# Mutating a nanobody against a Roseateles DUF3060 protein

The target is a DUF3060 domain-containing protein from Roseateles, possibly a single domain of it.

Target sequence: MICTIAIAALPLSVHAQPKGVGAIEVNDKVISISGNGHQRTFPCNGRKLEVMGSDHVVTTTGECSHVDVSGANNTVNTAIQAKGVLEVAGANQKVNWKAAGEIRQEISGSDHRIVRVP

Starting nanobody, numbered sequentially like the target: QVQLVESGGGLVQAGGSLRLSCAASGSIFNIISMGWYRQAPGKQRELVAAIFSKGFTAYADSVKGRFTISRDNAKNTVYLQMNSLKPGDTAVYYCNLRLYRPGPSIFYWGQGTQVTVSS

Here is the predicted structure of the unmutated complex.
Amino acid sequence: MICTIAIAALPLSVHAQPKGVGAIEVNDKVISISGNGHQRTFPCNGRKLEVMGSDHVVTTTGECSHVDVSGANNTVNTAIQAKGVLEVAGANQKVNWKAAGEIRQEISGSDHRIVRVP
Amino acid sequence: QVQLVESGGGLVQAGGSLRLSCAASGSIFNIISMGWYRQAPGKQRELVAAIFSKGFTAYADSVKGRFTISRDNAKNTVYLQMNSLKPGDTAVYYCNLRLYRPGPSIFYWGQGTQVTVSS
């Protein structure tokens, strides 16, 4: 019995890993992530964070004044200024947020996991 | 100041197709997204699909590959093509328009259209 372990002529799937597509726009007022599958970290520096589309994983450092997570299956880890705004809309959004004070929350859609963290 | 007019719902057998339409009119500018949510009896209203102003889309996992959202920007109209319908797709389908403003955004909803999928 000859057990030839074929040298895996597996197609190289390295470039088949999901990569983000869609516009990322960053200026002194907004960080806007659009499209699908972006995995990014930004210093928020009091800006608005917009995460729009699907399957994004976004982390911020510093505080945002406004965080908007819209679409499906996005994961956001962020900090929000006191009296800031958190909007979450769509499906299956996962948001871990922290703040030193009260914020306003506007939540629509379903199956979200929105958790204030220390 | 915004009106959403839905059409295209109805009764269809499992495996069939329907196309929903929603036309938005009135003071419409700074669109974030248009989309469709649905609600079955005893359940929360859930996202089905959304199309963003830049053209990219988001879908609930339960409908991916079967439903397609599209938009006619000239008419501010959004469509939902629903293929391979299942009894679990039975629900009232609501059109949604989301508009930008300096604070929290504004959501508008249609009256809903019934979709019933029989086995």

Nothing was measured in a laboratory: every structure and outcome here was computed by prediction.

1. The first design carried R98V/G103N/F107L in CDR3. R98 had formed salt bridges with target D68 and E87 and a hydrogen bond with target S70. G103 had grazed target H66 and E87, and F107 had rested on target A89. Predicted binding was much weaker, so the starting nanobody remained the working design. No reliable pose emerged. Valine cannot pair with carboxylates, a plausible cause, although three residues changed together.

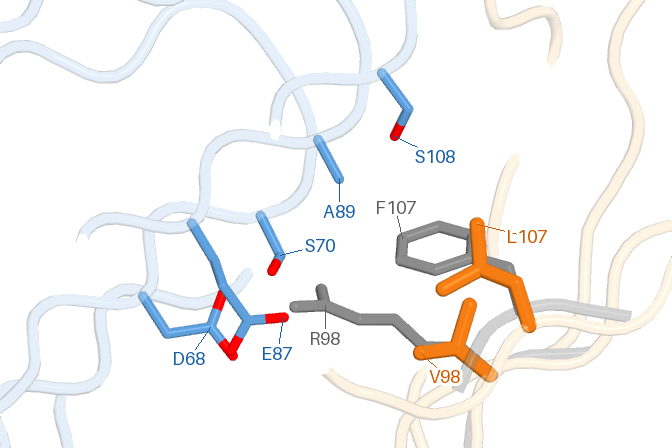
R98V and F107L, overlaid on the earlier pose near target D68, S70, E87 and A89, with old side chains gray, new ones orange and target residues blue. Dashes in these pictures mark polar contacts in a single prediction; the text counts only contacts that most of the models share.

2. N30G/F56Y changed a CDR1 residue with no lasting target contact and a CDR2 ring that lay against target S34 and G35. The design ranked higher and became the working design. G30 also stayed clear of the target, while Y56 kept the old packing, reached target G22 and hydrogen-bonded to the backbone of target A23. The added hydroxyl probably helped, though neither mutation was tested alone.

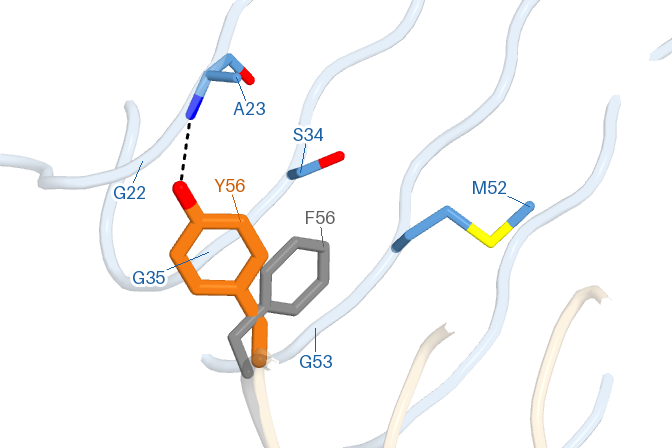
F56Y beside target G22, A23, S34 and G35.

3. R98D reversed the charge that paired with target D68 and E87. This was predicted to be severely damaging and was discarded. The model could not place the nanobody with confidence. Aspartate is short and negative, so it presumably both lost the salt bridges and faced repulsion from the two acids.

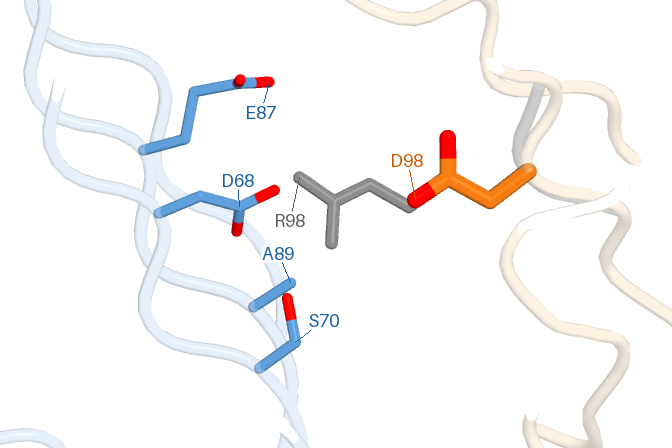
R98D, overlaid on the earlier pose, near target D68, S70 and E87.

4. F52W/R98L enlarged the CDR2 ring that covered target M52, G53, S70 and G71, and replaced the arginine bridging the target's acids. The design ranked far lower and was dropped. Its pose was uncertain. Leucine's lack of charge could account for this, leaving the effect of tryptophan unknown.

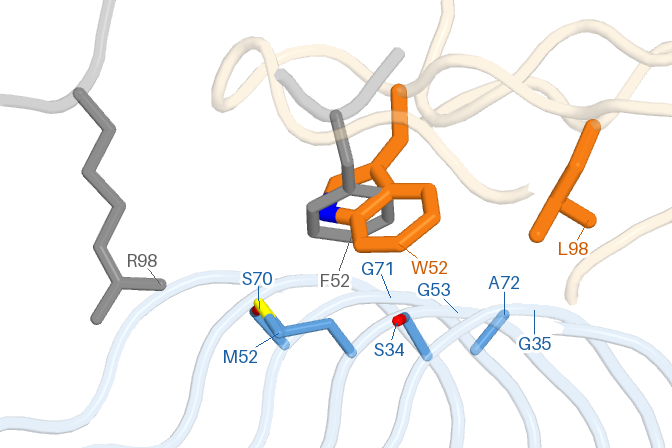
F52W and R98L, with target M52, G53, S70 and G71.

5. R98M/Y100E/F107L altered the same arginine, a CDR3 tyrosine that brushed target K48, and the phenylalanine then lying on target A89 and S108. The combination was expected to reduce affinity sharply and was not kept. No dependable pose was found. Methionine has much of arginine's reach but no charge, suggesting that length is insufficient, although the other mutations may have contributed.

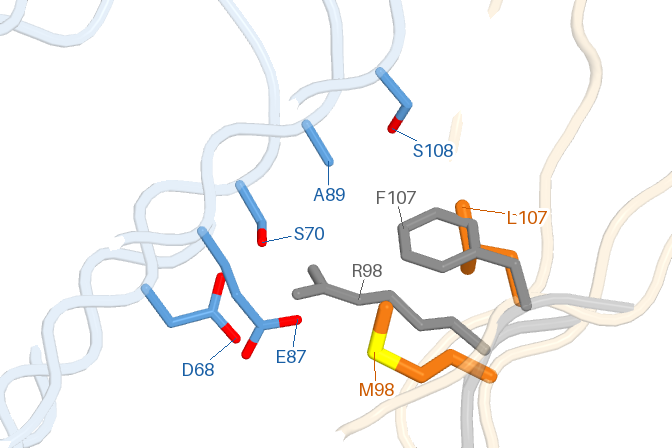
R98M and F107L, overlaid on the earlier pose, near target D68, E87, A89 and S108.

6. Y100R alone replaced the tyrosine that made only glancing contact with target K48. Predicted binding was stronger, and this became the working design. R100 formed a salt bridge with target E50 while sitting near the positive K48. The new ion pair apparently outweighed any repulsion.

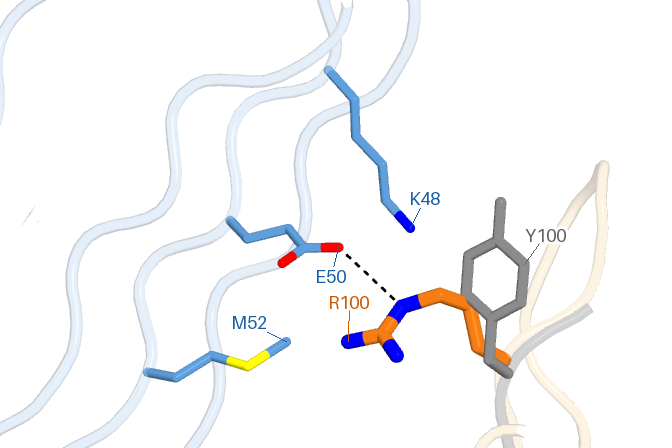
Y100R next to target K48 and E50.

7. R100W put a large aromatic side chain in place of the arginine paired with target E50. It was predicted to weaken binding, so arginine stayed. W100 only skimmed target K48, and binder I32 lost its packing on target M52. Like tyrosine, tryptophan found little to pack against, suggesting that charge matters more here than bulk.

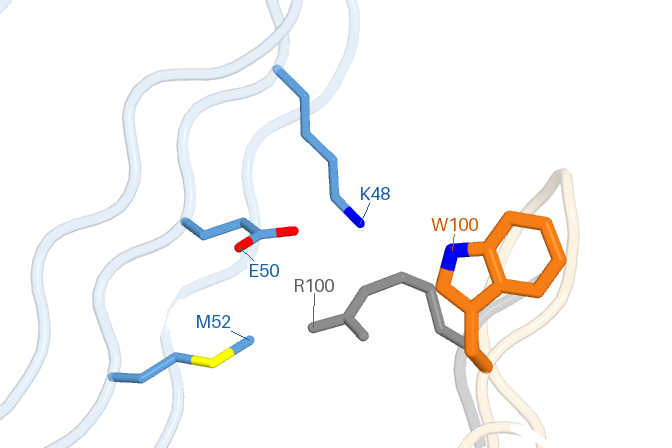
R100W with target K48, E50 and M52.

8. Y59A/S105T changed a CDR2 tyrosine in marginal contact with target A72 and a CDR3 serine that hydrogen-bonded to target E87 through both backbone and side chain. The design ranked lower and was set aside. A59 remained marginal, T105 kept both bonds and added packing on E87, and binder I32 lost contact with target M52. These contacts do not clearly explain the decline.

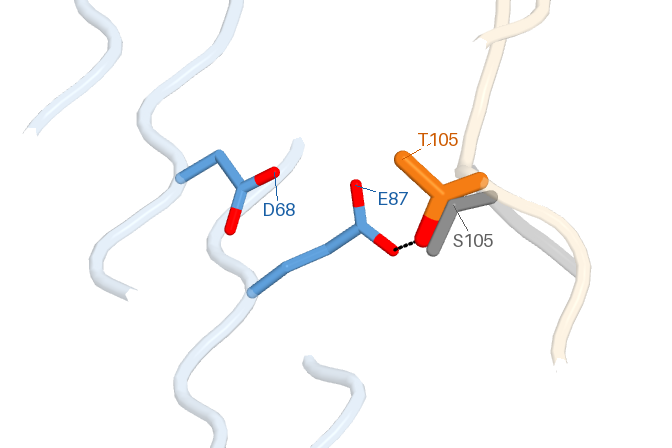
S105T near target D68 and E87.

9. I32V/Y59F/S105L shortened the CDR1 residue resting on target M52 and removed hydroxyls from the residues near target A72 and E87. The mutations were predicted to be highly damaging and were rejected. The pose shifted: V32 had no stable contact, F59 still grazed A72, and L105 packed on E87 without either hydrogen bond. Lost packing and lost bonds may both have mattered.

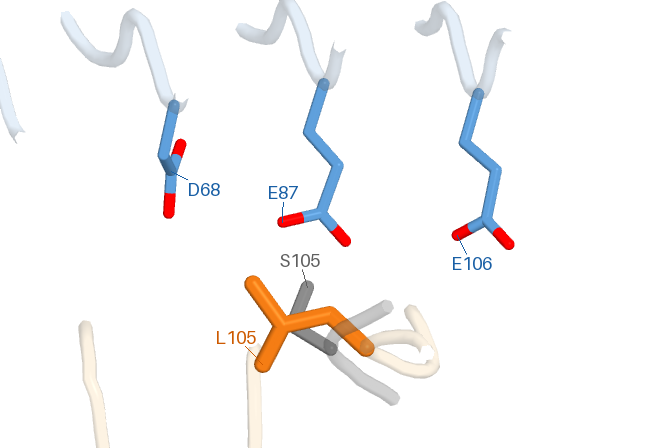
S105L among target D68, E87 and E106.

10. F29S/I31L/I32Q changed three CDR1 residues, of which only I32 steadily touched the target, at M52. The set was expected to enhance affinity and became the working design. S29 and L31 made no lasting contact, but Q32 hydrogen-bonded to target D68 and S70. Binder Y56 gained packing on target A23, while binder F52 lost it on target G71. An amide plausibly suits this polar patch, though its effect was not isolated.

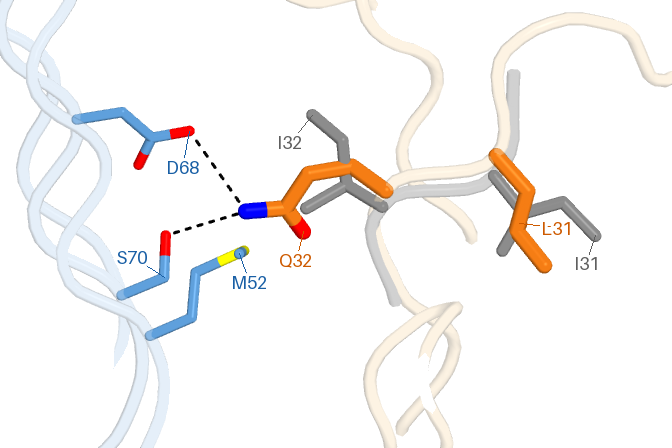
I32Q and I31L, with target M52, D68 and S70.

11. R98H/G103S/P104W replaced the bridging arginine, the glycine near target H66 and E87, and a CDR3 proline packed against target V85, R104 and E106. Predicted binding was far weaker, and the working design stood. The pose could not be resolved. Histidine, short and mostly neutral, is probably a poor substitute for arginine, and the other mutations may have reshaped the loop.

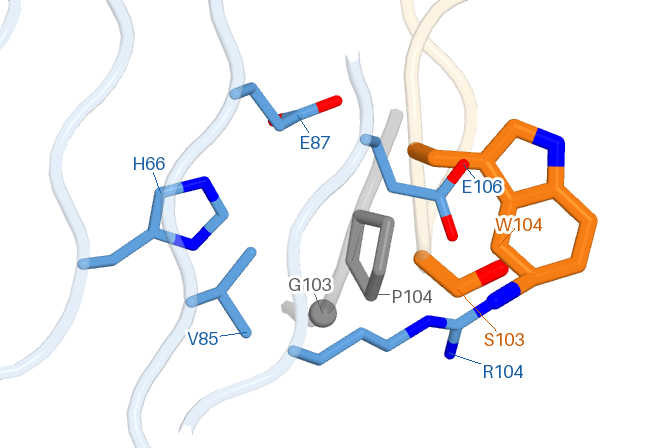
P104W and G103S near target H66, V85, E87, R104 and E106.

12. A58T/R101G/P104R changed a CDR2 alanine lying on target G53 and G71, a CDR3 arginine that brushed target H66, and the same proline. The design ranked much lower and was abandoned. T58 kept its packing and added a hydrogen bond to target S54, while G101 had no steady contact. Binder R104 traded the proline's packing for a salt bridge with target E106. The new polar contacts may not have offset crowding at 58 or a looser CDR3.

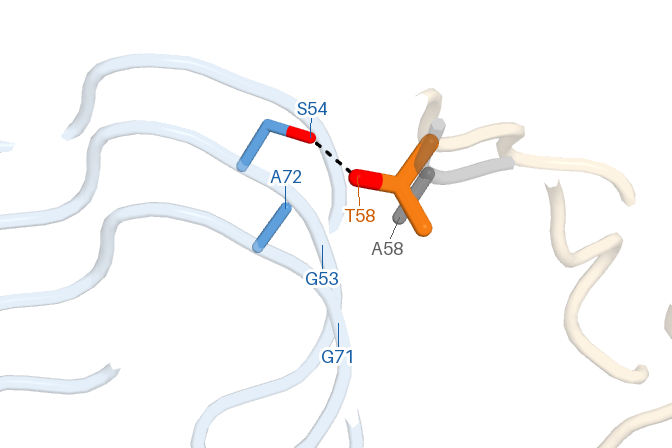
A58T against target G53, S54, G71 and A72.

13. R98Y alone placed a phenol where arginine had engaged target D68, S70 and E87. It was predicted to weaken binding greatly and was not retained. No convincing pose remained. Tyrosine can donate a hydrogen bond, but that apparently could not replace a positive group spanning two carboxylates.

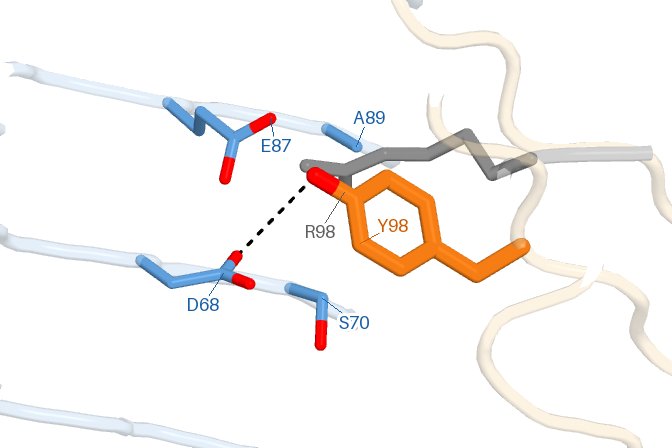
R98Y facing target D68, S70 and E87.

14. T57H/R98F combined a mutation of a CDR2 threonine, in light contact with target G53 and S54, with another aromatic replacement of the bridging arginine. The pair ranked far lower and was discarded. The docking arrangement was uncertain. Loss of the salt bridges is a likely explanation, so little can be inferred about H57.

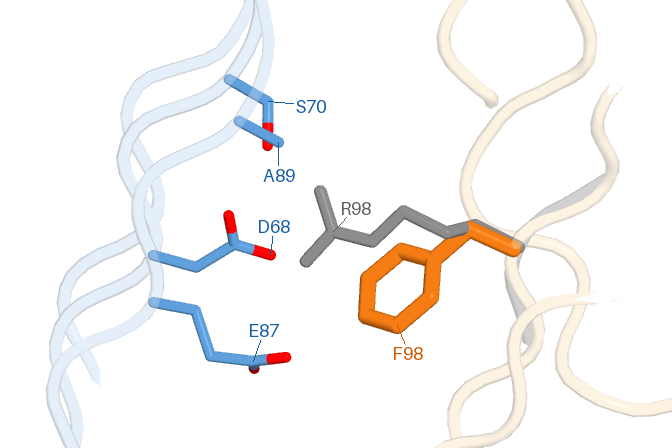
R98F, overlaid on the earlier pose, near target D68, S70 and E87.

15. F52M exchanged the ring covering target M52, G53 and S70 for a flexible chain. A large loss of affinity was expected, and phenylalanine was kept. The binder's methionine packed only on target M52. Binder Q32 and R98 both lost their hydrogen bonds to target S70, and binder Y56 left target A23. The flat ring probably seats the nanobody so that these other contacts can form.

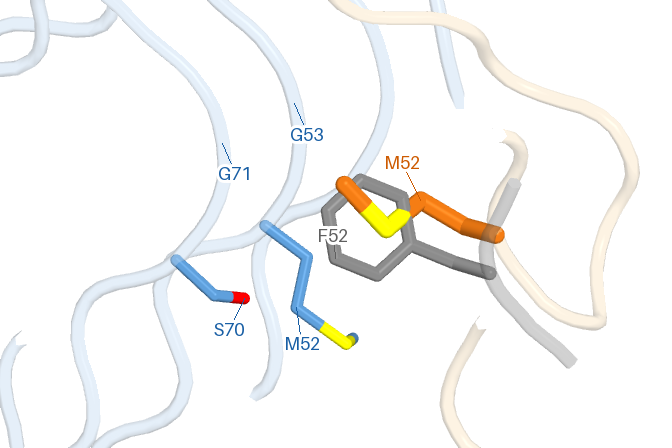
F52M over target M52, G53, S70 and G71.

16. A58V added two methyl groups to the alanine against target G53 and G71. Predicted binding was much weaker, so alanine stayed. V58 still touched both glycines, but hydrogen bonds were lost from binder Q32 to target S70 and from framework Y37 to the backbone of target G90. A branched side chain may wedge the surfaces apart, which would also fit the threonine in design 12.

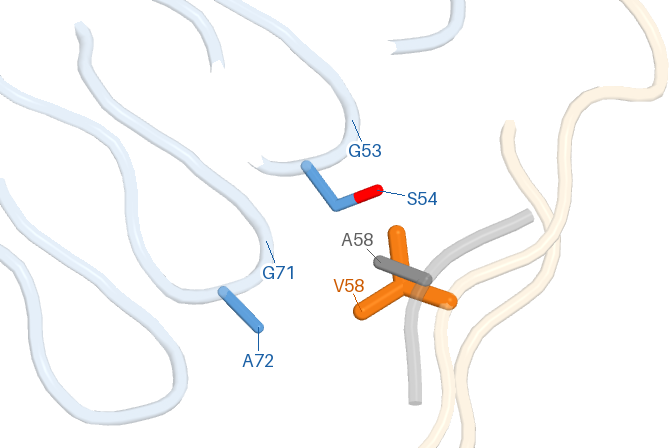
A58V beside target G53, S54, G71 and A72.

17. Q32R/F52H/P104I replaced the glutamine bonded to target D68 and S70, the ring on target M52, G53 and S70, and the proline on target V85, R104 and E106. The design was predicted to be severely damaged and was dropped. It had no trustworthy pose. Three contact sites changed at once, so the cause cannot be assigned.

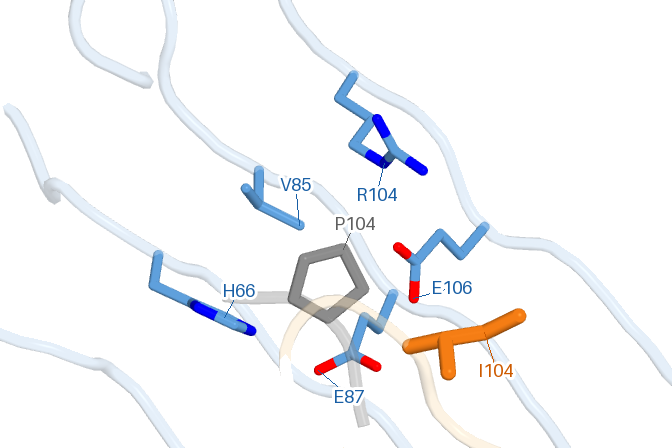
P104I near target V85, R104 and E106.

18. G103Q gave a side chain to the CDR3 glycine that grazed target H66 and E87. It ranked lower, leaving the working design unchanged. Q103 packed on H66 and hydrogen-bonded to it, and binder P104 gained packing on target E87. The added contacts do not explain the result; the loop may need backbone angles that glycine adopts more easily.

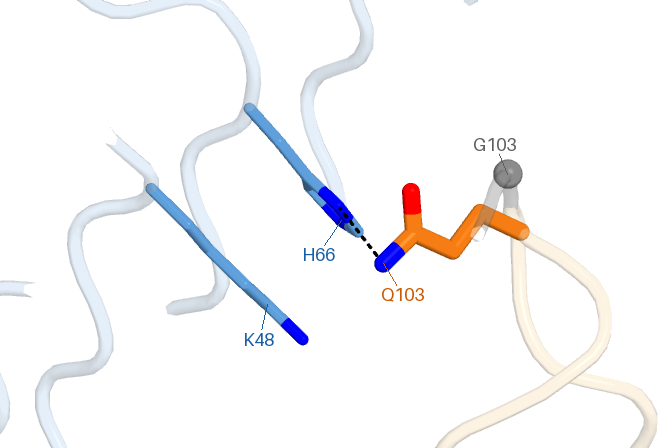
G103Q with target K48 and H66.

19. R98S/P102A shortened the arginine paired with target D68 and E87 and removed a CDR3 proline at the edge of target H66. The pair was expected to reduce affinity greatly and was not adopted. No pose was predicted with confidence. Serine lacks both reach and charge, which probably mattered most, though P102A was not tested separately.

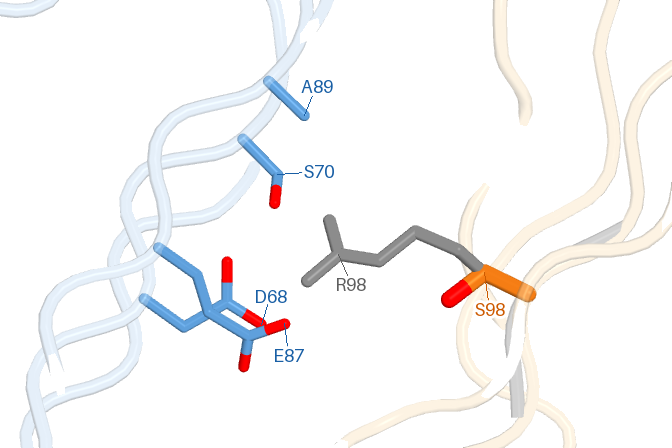
R98S, overlaid on the earlier pose, near target D68, S70 and E87.

The best design overall was design 10, carrying F29S/N30G/I31L/I32Q/F56Y/Y100R. It ranked far higher than the starting nanobody, and its interface was predicted with confidence.

Final sequence: QVQLVESGGGLVQAGGSLRLSCAASGSISGLQSMGWYRQAPGKQRELVAAIFSKGYTAYADSVKGRFTISRDNAKNTVYLQMNSLKPGDTAVYYCNLRLRRPGPSIFYWGQGTQVTVSS

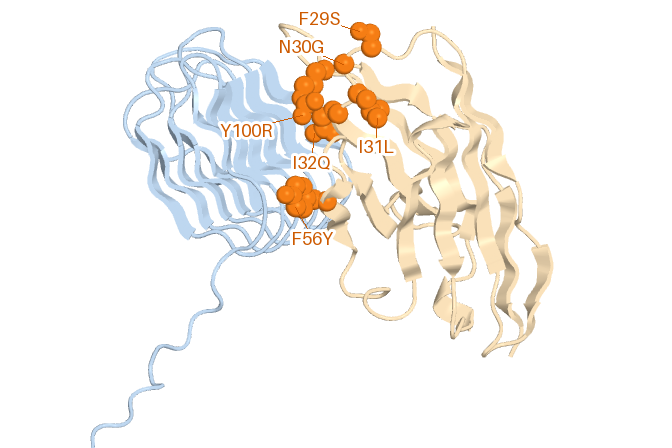
The final complex, with the target pale blue, the binder pale orange and side chains that differ from the start as orange spheres.

For this target, the predictions favor positive side chains facing its exposed acids. Foremost is binder R98, spanning target D68 and E87; every design that replaced it ranked far lower. Binder R100 pairs with target E50, and binder K54, never varied, with target E25. In CDR2, the predictions favor phenylalanine at 52 over target M52, G53 and S70, and a small alanine at 58 against target G53 and G71. With less certainty, because the mutations came in groups, they favor tyrosine at 56 to reach the target A23 backbone, glutamine at 32 for target D68 and S70, proline at 104, and serine at 105 for target E87.

The changes to avoid, by the same predictions, are neutral or acidic residues at 98, aromatic bulk at 100, a flexible chain at 52, branching at 58 and glutamine in place of G103. Extra contacts alone did not ensure stronger predicted binding.